The target was a NUDIX hydrolase from Bacteroidota: MAYPQNIKVTVDAVVFGYQREDLQVLLIQRKNDPFQGKWALPGGFVEDDEALDTAAARELEEETGVHTSNLTQLYTFGKPERDPRARAISVAYYTEVDQSEINPQAATDAAETRWFSTRKLPELAFDHAEILAKAKEAFLNR

The starting binder was a nanobody, numbered sequentially along its chain like the target: QVQLQESGGGLVQPGGSLRLSCAASGTIVSDYEVGWYRQAPGKERELVASIGIGDKINYAESVEGRFTISRDNVKNTLYLQMNSLKPEDTAMYYCRDFFHESWGQGTQVTVSS

Structure prediction before any mutation:
């Protein structure tokens, strides 16, 4: 028996950086519903004919201006209701950047880009708090 | 290509009821978050009601208890039942598909005595 499968794939990037000894993460503020005004990881939908790592780098650059070729695939997050818009799974990536090399300007898809201490996080959109927690664990234990 | 066509608007007295419909093609209303927005003259477009994955429903505070959103998967149609209508509900009402970021043409609702 064949069922129509209507599952979308997204990517999210956890970008770490240090300010002195404080581990921080780069977040974007969402312009649109759902979660308008909430903070989120840079990310978005994978395009047709686009590889996952390409999509992660593209979305990161488009939303934050950060250019990197050093994204590490972390984990796949696939709870059925994680995205209220559609049945969507996320393939998450993480990296570390030197904050002094970042020109943090929000792209057209985000209202603002900002660094947050991983010890004082705002309320996050979707399941991004879970993604970030898993990324932090992986990053600190490497 | 997603196409959304609203209907069911009209002129109604305060306290009356209307049922808006949004017939969809190029999307499946049960597979994506869909909802209703409204825009009164000189105002920004505002969310009225939405229904998303897992049938999670949200209402604007101003309409909660009076409006009911629903969808019919067989007819591929989104509905808004509007009861106890007030003059403040006067607006152009739009159907939205949040994933495809698509809008309908709108249907006018006018509440006046």
């Amino acid at each position: 028996m064949a069922y129509p499968q209507n599952i979308k794939v997204t990517v999210d990037a956890v970008v770490f950086g240090y300010q002195r000894e404080d581990l921080q993460v780069l977040l974007i503020q969402r312009k649109n519903d759902p979660f308008q005004g909430k903070w989120a990881l840079p990310g978005g939908f994978v395009e047709d004919d686009e590889a996952l790592d390409t999509a992660a780098a593209r979305e990161l650059e488009e939303e934050t201006g950060v250019h990197t070729s050093n994204l590490t695939q972390l984990y796949t997050f696939g709870k059925p209701e994680r995205d209220p818009r559609a049945r969507a799974i996320s393939v998450a990536y993480y990296t570390e950047v030197d904050q002094s090399e970042i020109n943090p300007q929000a792209a057209t898809d985000a209202a603002e880009t900002r660094w947050f201490s991983t010890r004082k996080l705002p309320e996050l959109a979707f399941d991004h708090a879970e993604i970030l927690a898993k990324a932090k664990e992986a990053f600190l234990n490497r | 290509q997603v196409q959304l066509q609203e209907s069911g608007g009209g002129l109604v007295q305060p306290g009356g009821s209307l049922r808006l419909s949004c017939a969809a093609s190029g999307t499946i209303v049960s597979d994506y978050e869909v909802g209703w927005y409204r825009q009164a003259p000189g105002k920004e477009r505002e969310l009225v009601a939405s229904i998303g994955i897992g049938d999670k429903i949200n209402y604007a505070e101003s309409v909660e208890g009076r409006f009911t959103i629903s969808r019919d998967n067989v007819k591929n149609t989104l509905y808004l039942q509007m009861n106890s209508l007030k003059p403040e509900d006067t607006a152009m009402y739009y159907c939205r598909d949040f994933f495809h970021e698509s809008w309908g043409q709108g249907t006018q609702v006018t509440v006046s005595s």

All structures and effects described here were computed, so each outcome is a prediction rather than an assay result.

## Mutant 1: D31N/I53V/F98W

Predicted binding of D31N/I53V/F98W was weaker than that of the parent sequence, initially the starting binder. In the parent, D31 in CDR1 hydrogen-bonded to target N6, I53 in CDR2 lay against target E81, P84 and A86, and F98 in CDR3 grazed target D33 and R85. The mutant could not be placed reliably, leaving the loss unexplained, and the parent was kept.

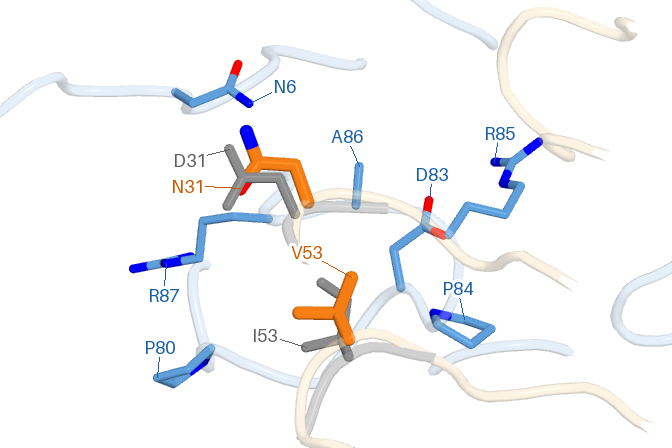
I53V and D31N laid onto the parent's pose near target N6, P84 and A86, with old side chains gray, new ones orange and target residues blue. Each close-up shows one of several predicted models, with close polar atoms joined by dashes; some don't hold up in repeat predictions, and the text doesn't count them.

## Mutant 2: D31Y/I53V/F99T

The modelled interaction of D31Y/I53V/F99T lost strength against the parent sequence. F99 in CDR3 had rested against target K8, F45 and A86, a largely nonpolar surface that a small, polar threonine would probably cover poorly. Without a dependable pose, this remained conjecture, and the parent stayed.

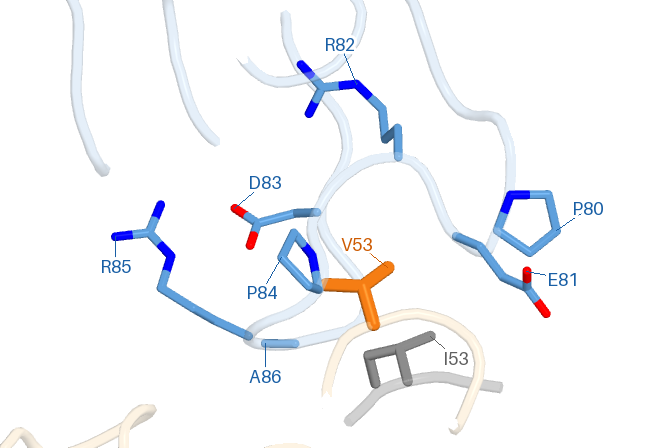
I53V laid onto the parent's pose near target E81, P84 and A86.

## Mutant 3: I53Y/G54D/F99Y

Under I53Y/G54D/F99Y, the predicted interaction was disfavoured, and the changes were dropped. G54 in CDR2 had skimmed target E81, so an aspartate there may have brought like charges together. The other changes added bulk or polarity at nonpolar contacts, but no reliable complex emerged to separate these explanations.

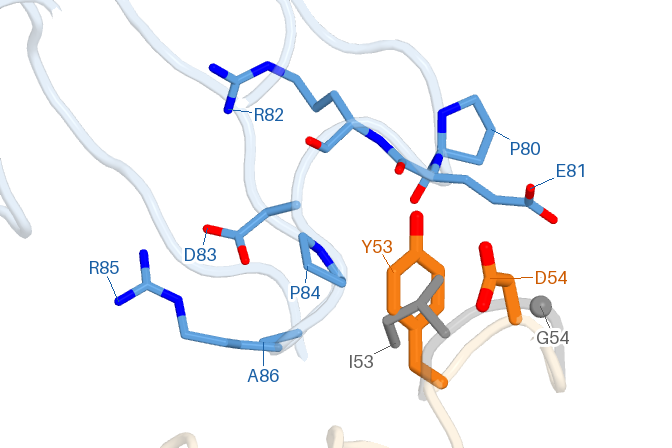
I53Y and G54D laid onto the parent's pose near target E81, P84 and A86.

## Mutant 4: E33G/G52S/F98W

The computed effect of E33G/G52S/F98W on binding was a large improvement, and this mutant became the parent sequence. Where F98 had made only glancing contact, W98 spread across target D33, P34, P84 and R85. A broad indole ring suits the flat faces of proline and arginine.

In CDR2, S52 settled against target P84, which glycine had hardly reached. In CDR1, G33 gave up the glutamate's packing against target P84 and R85 but kept the backbone hydrogen bond to R85, while F99 lost touch with target A86. F98W had also appeared in mutant 1, so its value probably depended on its companions, perhaps on room freed by glycine.

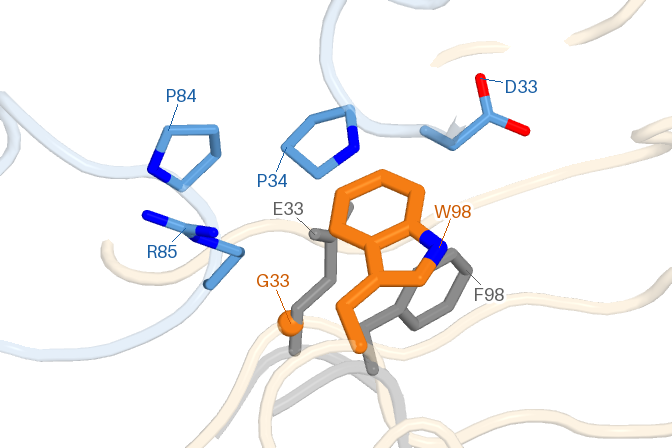
F98W and E33G beside target D33, P34, P84 and R85.

## Mutant 5: Y32A/I53R/W98F

Given Y32A/I53R/W98F, the binder was expected to bind far worse, and the parent sequence was retained. Y32 in CDR1 had hydrogen-bonded to target N6 and leaned on K8 and A86. The changes removed that ring, shrank the one at 98 and put a charge beside nonpolar target P84 and A86. Any of these could have contributed, as the pose was uncertain.

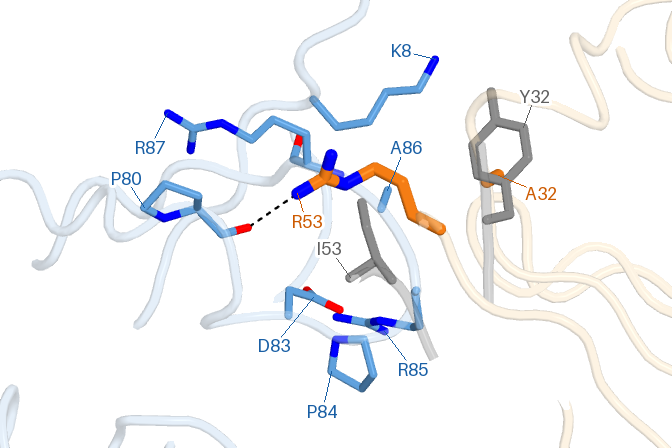
I53R and Y32A near target K8, P84 and A86.

## Mutant 6: D31I/V34M/I53V

With D31I/V34M/I53V, the predicted complex was more stable, and all three changes passed into the parent sequence. I31 traded the aspartate's hydrogen bond to target N6 for packing against that residue. V53 preserved both the backbone hydrogen bond to target P84 and the nonpolar contact with P84 and A86, and F99 regained target A86. Binder position 34 had no consistent target contact before or after. A subtly better fit was plausible, but no single change could be credited.

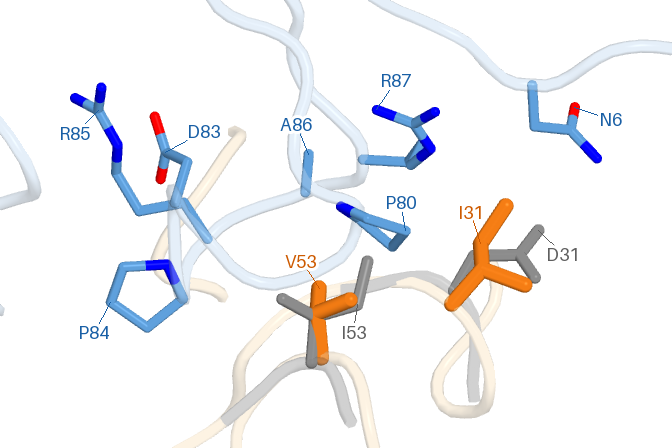
I53V and D31I near target N6, P84 and A86.

## Mutant 7: I31V/G33I/F99V

Predicted binding of I31V/G33I/F99V was much weaker than that of the parent sequence, which was kept. No trustworthy pose was found. A branched side chain at 33 may have crowded the backbone's approach to target R85, while valine at 99 offered target K8 and F45 much less surface than phenylalanine.

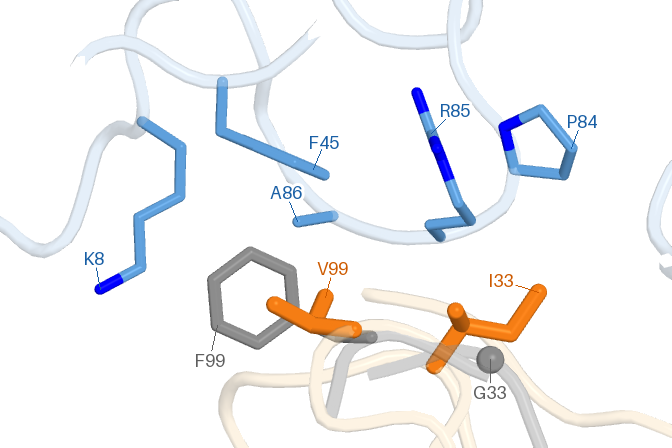
F99V and G33I near target K8, F45 and R85.

## Mutant 8: I31N/W98Y/E101T

The modelled interaction of I31N/W98Y/E101T lost a great deal of strength, so the parent sequence stayed. Y98 still met target D33, P34 and R85 but no longer reached P84, suggesting that the smaller ring could not span the patch. N31 remained against target N6, and V53 gained contact with target R85. In CDR3, T101 lost the glutamate's faint contact with target N32.

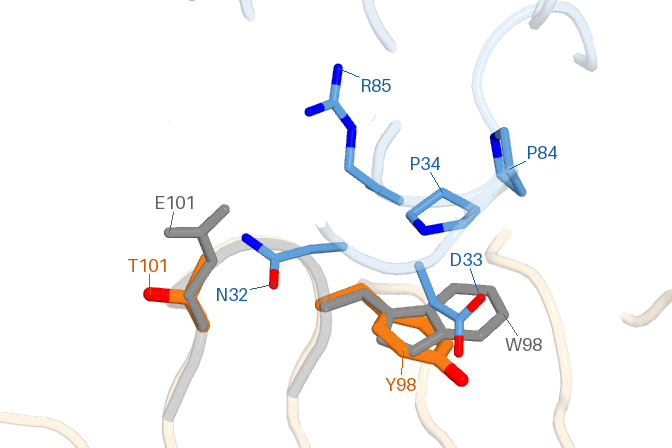
W98Y and E101T near target N32, D33, P34, P84 and R85.

## Mutant 9: Y32I/S52T/R96N

Under Y32I/S52T/R96N, the predicted interaction was disfavoured, and nothing was carried forward. The parent's Y32 hydrogen-bonded to target K8 and lay against K8 and A86, whereas I32 merely brushed target R85. Isoleucine probably lacked the reach as well as the hydroxyl. I31 also left target N6, and N96 in CDR3 lost a marginal contact with target N32. T52 stayed against target P84, and V53 picked up target R85.

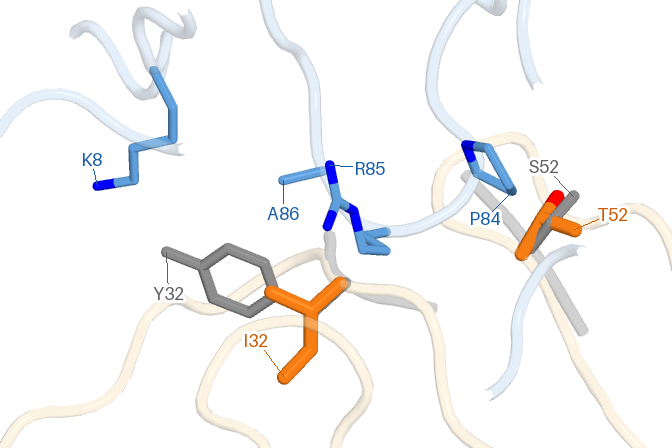
Y32I and S52T near target K8, P84, R85 and A86.

## Mutant 10: G33A/R96W/W98Y

The computed effect of G33A/R96W/W98Y was a large reduction in binding, and the parent sequence stood. The changes added a methyl group beside the backbone bond to target R85, put a bulky ring near target N32 and again replaced the indole at 98. The mutant's position was too uncertain to show which mattered.

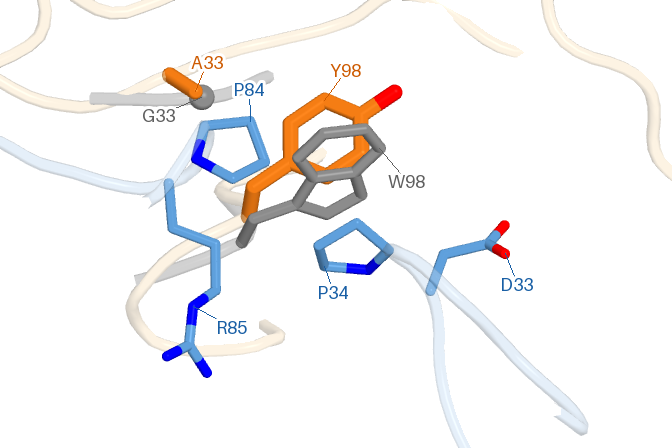
W98Y and G33A near target D33, P34, P84 and R85.

## Mutant 11: Y32E/S52T/G54K

Given Y32E/S52T/G54K, the binder was expected to bind worse, and the changes were discarded. Although oppositely charged, E32 did not pair with target K8; it hydrogen-bonded to target N6 and kept contact with A86. K54 reached target P80 and E81, T52 stayed on P84, and I31 lost N6. The added contacts apparently did not make up for the tyrosine's hold on target K8.

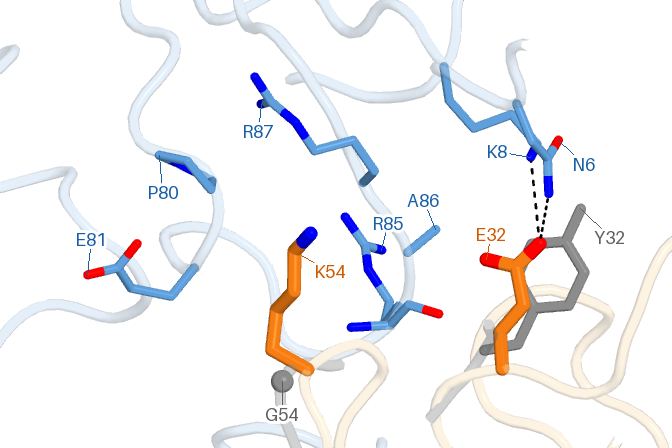
Y32E and G54K near target N6, K8, P80 and E81.

## Mutant 12: Y32N/G33E/E101Y

With Y32N/G33E/E101Y, the predicted complex was far less stable, and the parent sequence remained. The changes removed the ring beside target K8 and restored the starting glutamate at 33, which may have competed for space with W98. No reliable pose was available to test that idea or show the role of Y101.

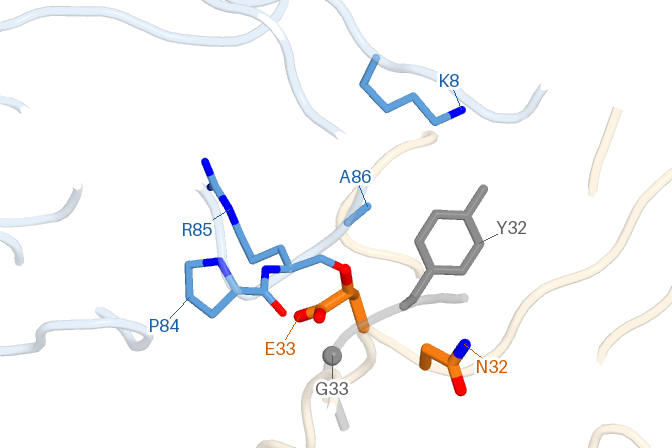
Y32N and G33E near target K8, R85 and A86.

## Mutant 13: G33A/S52D/E101R

Predicted binding of G33A/S52D/E101R was much weaker than that of the parent sequence, which was retained. A33 kept the backbone bond to target R85 and added packing there, while D52 stayed against target P84. R101 formed a salt bridge with target D109, and R96 a hydrogen bond with target N32. However, W98 lost target P84 and R85, and F99 lost A86, suggesting that polar gains at the edge could not replace aromatic packing at the centre.

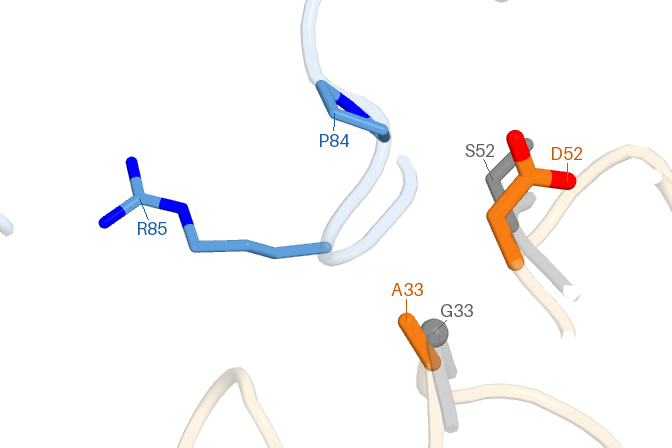
G33A and S52D beside target P84 and R85.

## Mutant 14: S52M/V53Y/F99E

The modelled interaction of S52M/V53Y/F99E lost strength against the parent sequence, and the mutant was set aside. M52 remained on target P84, and Y53 kept the valine's contacts while extending to target P80, E81 and R87. E99 still met target K8 and F45 and formed a salt bridge with K8, but lost A86. Meanwhile Y32 lost its hold on target K8, perhaps displaced by the glutamate, and I31 left target N6.

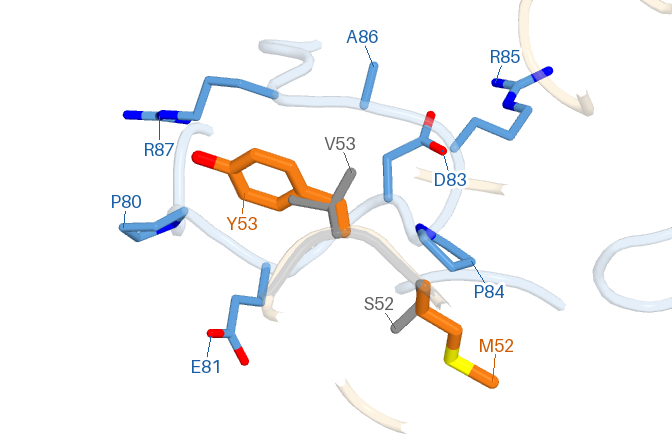
V53Y and S52M near target P80, E81, P84 and R87.

## Mutant 15: Y32P/S52P/E101I

Under Y32P/S52P/E101I, the predicted interaction was strongly disfavoured, and the parent sequence stayed. P32 gave up target K8 and A86 for a faint touch on R85, and I31 lost target N6. P52 still lay against target P84, while I101 made no lasting contact. Beyond the missing tyrosine, the prolines may have constrained CDR1 and CDR2 unfavourably.

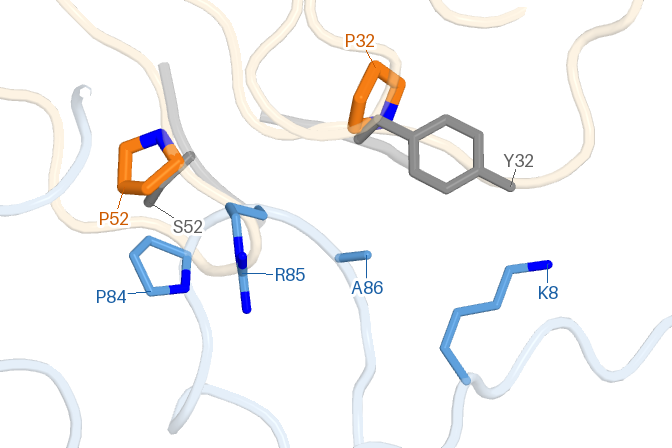
Y32P and S52P near target K8, P84, R85 and A86.

## Mutant 16: S52N/W98R/F99V

The computed effect of S52N/W98R/F99V was a large reduction in binding, and the changes were dropped. Both CDR3 rings were gone, and arginine at 98 risked repulsion from target R85, despite the nearby target D33. These remained inferences, because the mutant could not be placed with confidence.

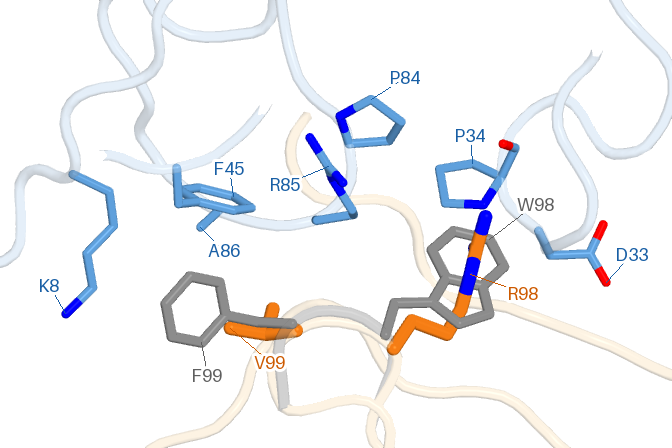
F99V and W98R laid onto the parent's pose near target K8, D33, F45 and R85.

## Mutant 17: I31T/G54P/F99I

Given I31T/G54P/F99I, the binder was expected to bind worse, so the parent sequence was kept. I99 touched target K8 and F45 but fell short of A86, and Y32 lost its hydrogen bond to K8. T31 stayed against target N6, while P54, V53 and framework Y37 gained packing with target E81, R85 and D33, respectively. Binder E101 drew close to the like-charged target D109. Repulsion there and a looser fit around K8 may both have contributed.

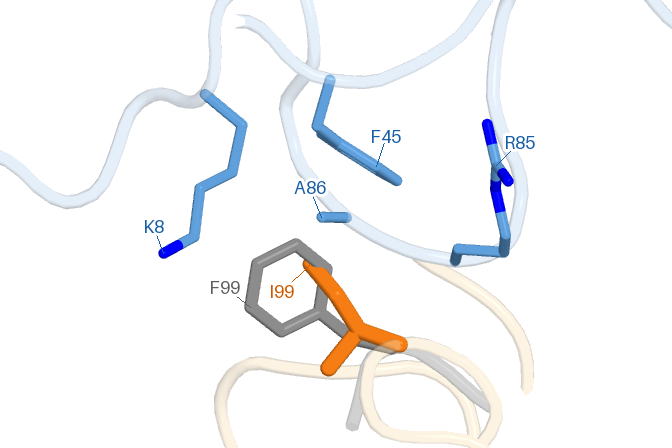
F99I near target K8, F45, R85 and A86.

## Mutant 18: G33D/S52I/F99I

With G33D/S52I/F99I, the predicted complex was far less stable, and the parent sequence stood. Aspartate at 33 and isoleucine at 52 added bulk beside target R85 and P84, while position 99 again lost its ring. Crowding was a possible cause, but there was no dependable pose to confirm it.

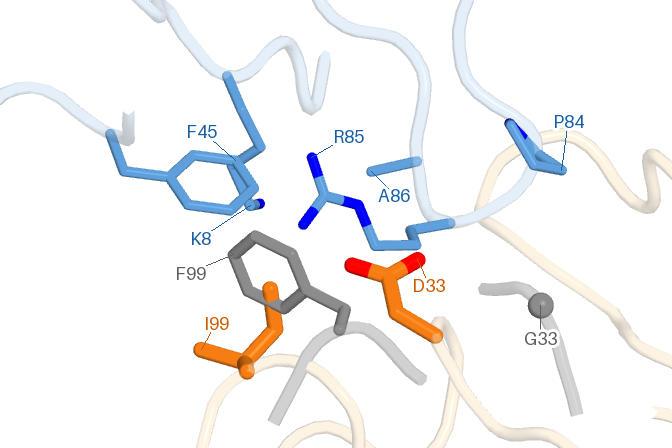
F99I and G33D near target K8, F45, P84 and R85.

## What the predictions favoured

The best design was mutant 6, which carried D31I/E33G/V34M/G52S/I53V/F98W and had a confidently modelled interface, with far better predicted binding than the start: QVQLQESGGGLVQPGGSLRLSCAASGTIVSIYGMGWYRQAPGKERELVASISVGDKINYAESVEGRFTISRDNVKNTLYLQMNSLKPEDTAMYYCRDWFHESWGQGTQVTVSS

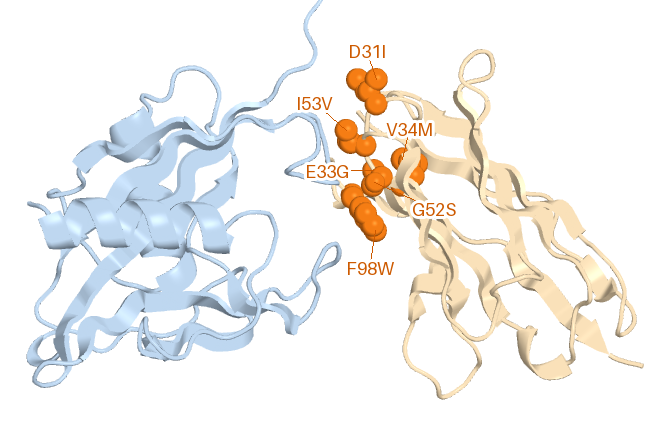
The whole final complex, with the target pale blue, the binder pale orange and side chains that differ from the start as orange spheres.

The predictions favoured a close fit around the target's P84–A86 loop. Binder positions 33 and 53 held it through backbone hydrogen bonds to R85 and P84, with glycine preferred at 33, a small serine at 52 and a compact nonpolar valine at 53. Aromatic side chains supplied much of the packing: W98 across target D33, P34, P84 and R85, F99 against K8, F45 and A86, and Y32 against K8 and A86, with a hydrogen bond to K8. At the edges, I31 rested on target N6 and framework Y37 hydrogen-bonded to target D33.

The changes to avoid, on these predictions, were adding a side chain at 33 once W98 was present, replacing any of the rings at 32, 98 and 99, and trading their contacts for salt bridges or extra reach at the rim. Because every mutant combined several changes, these preferences described a set of residues working together, and none was established alone.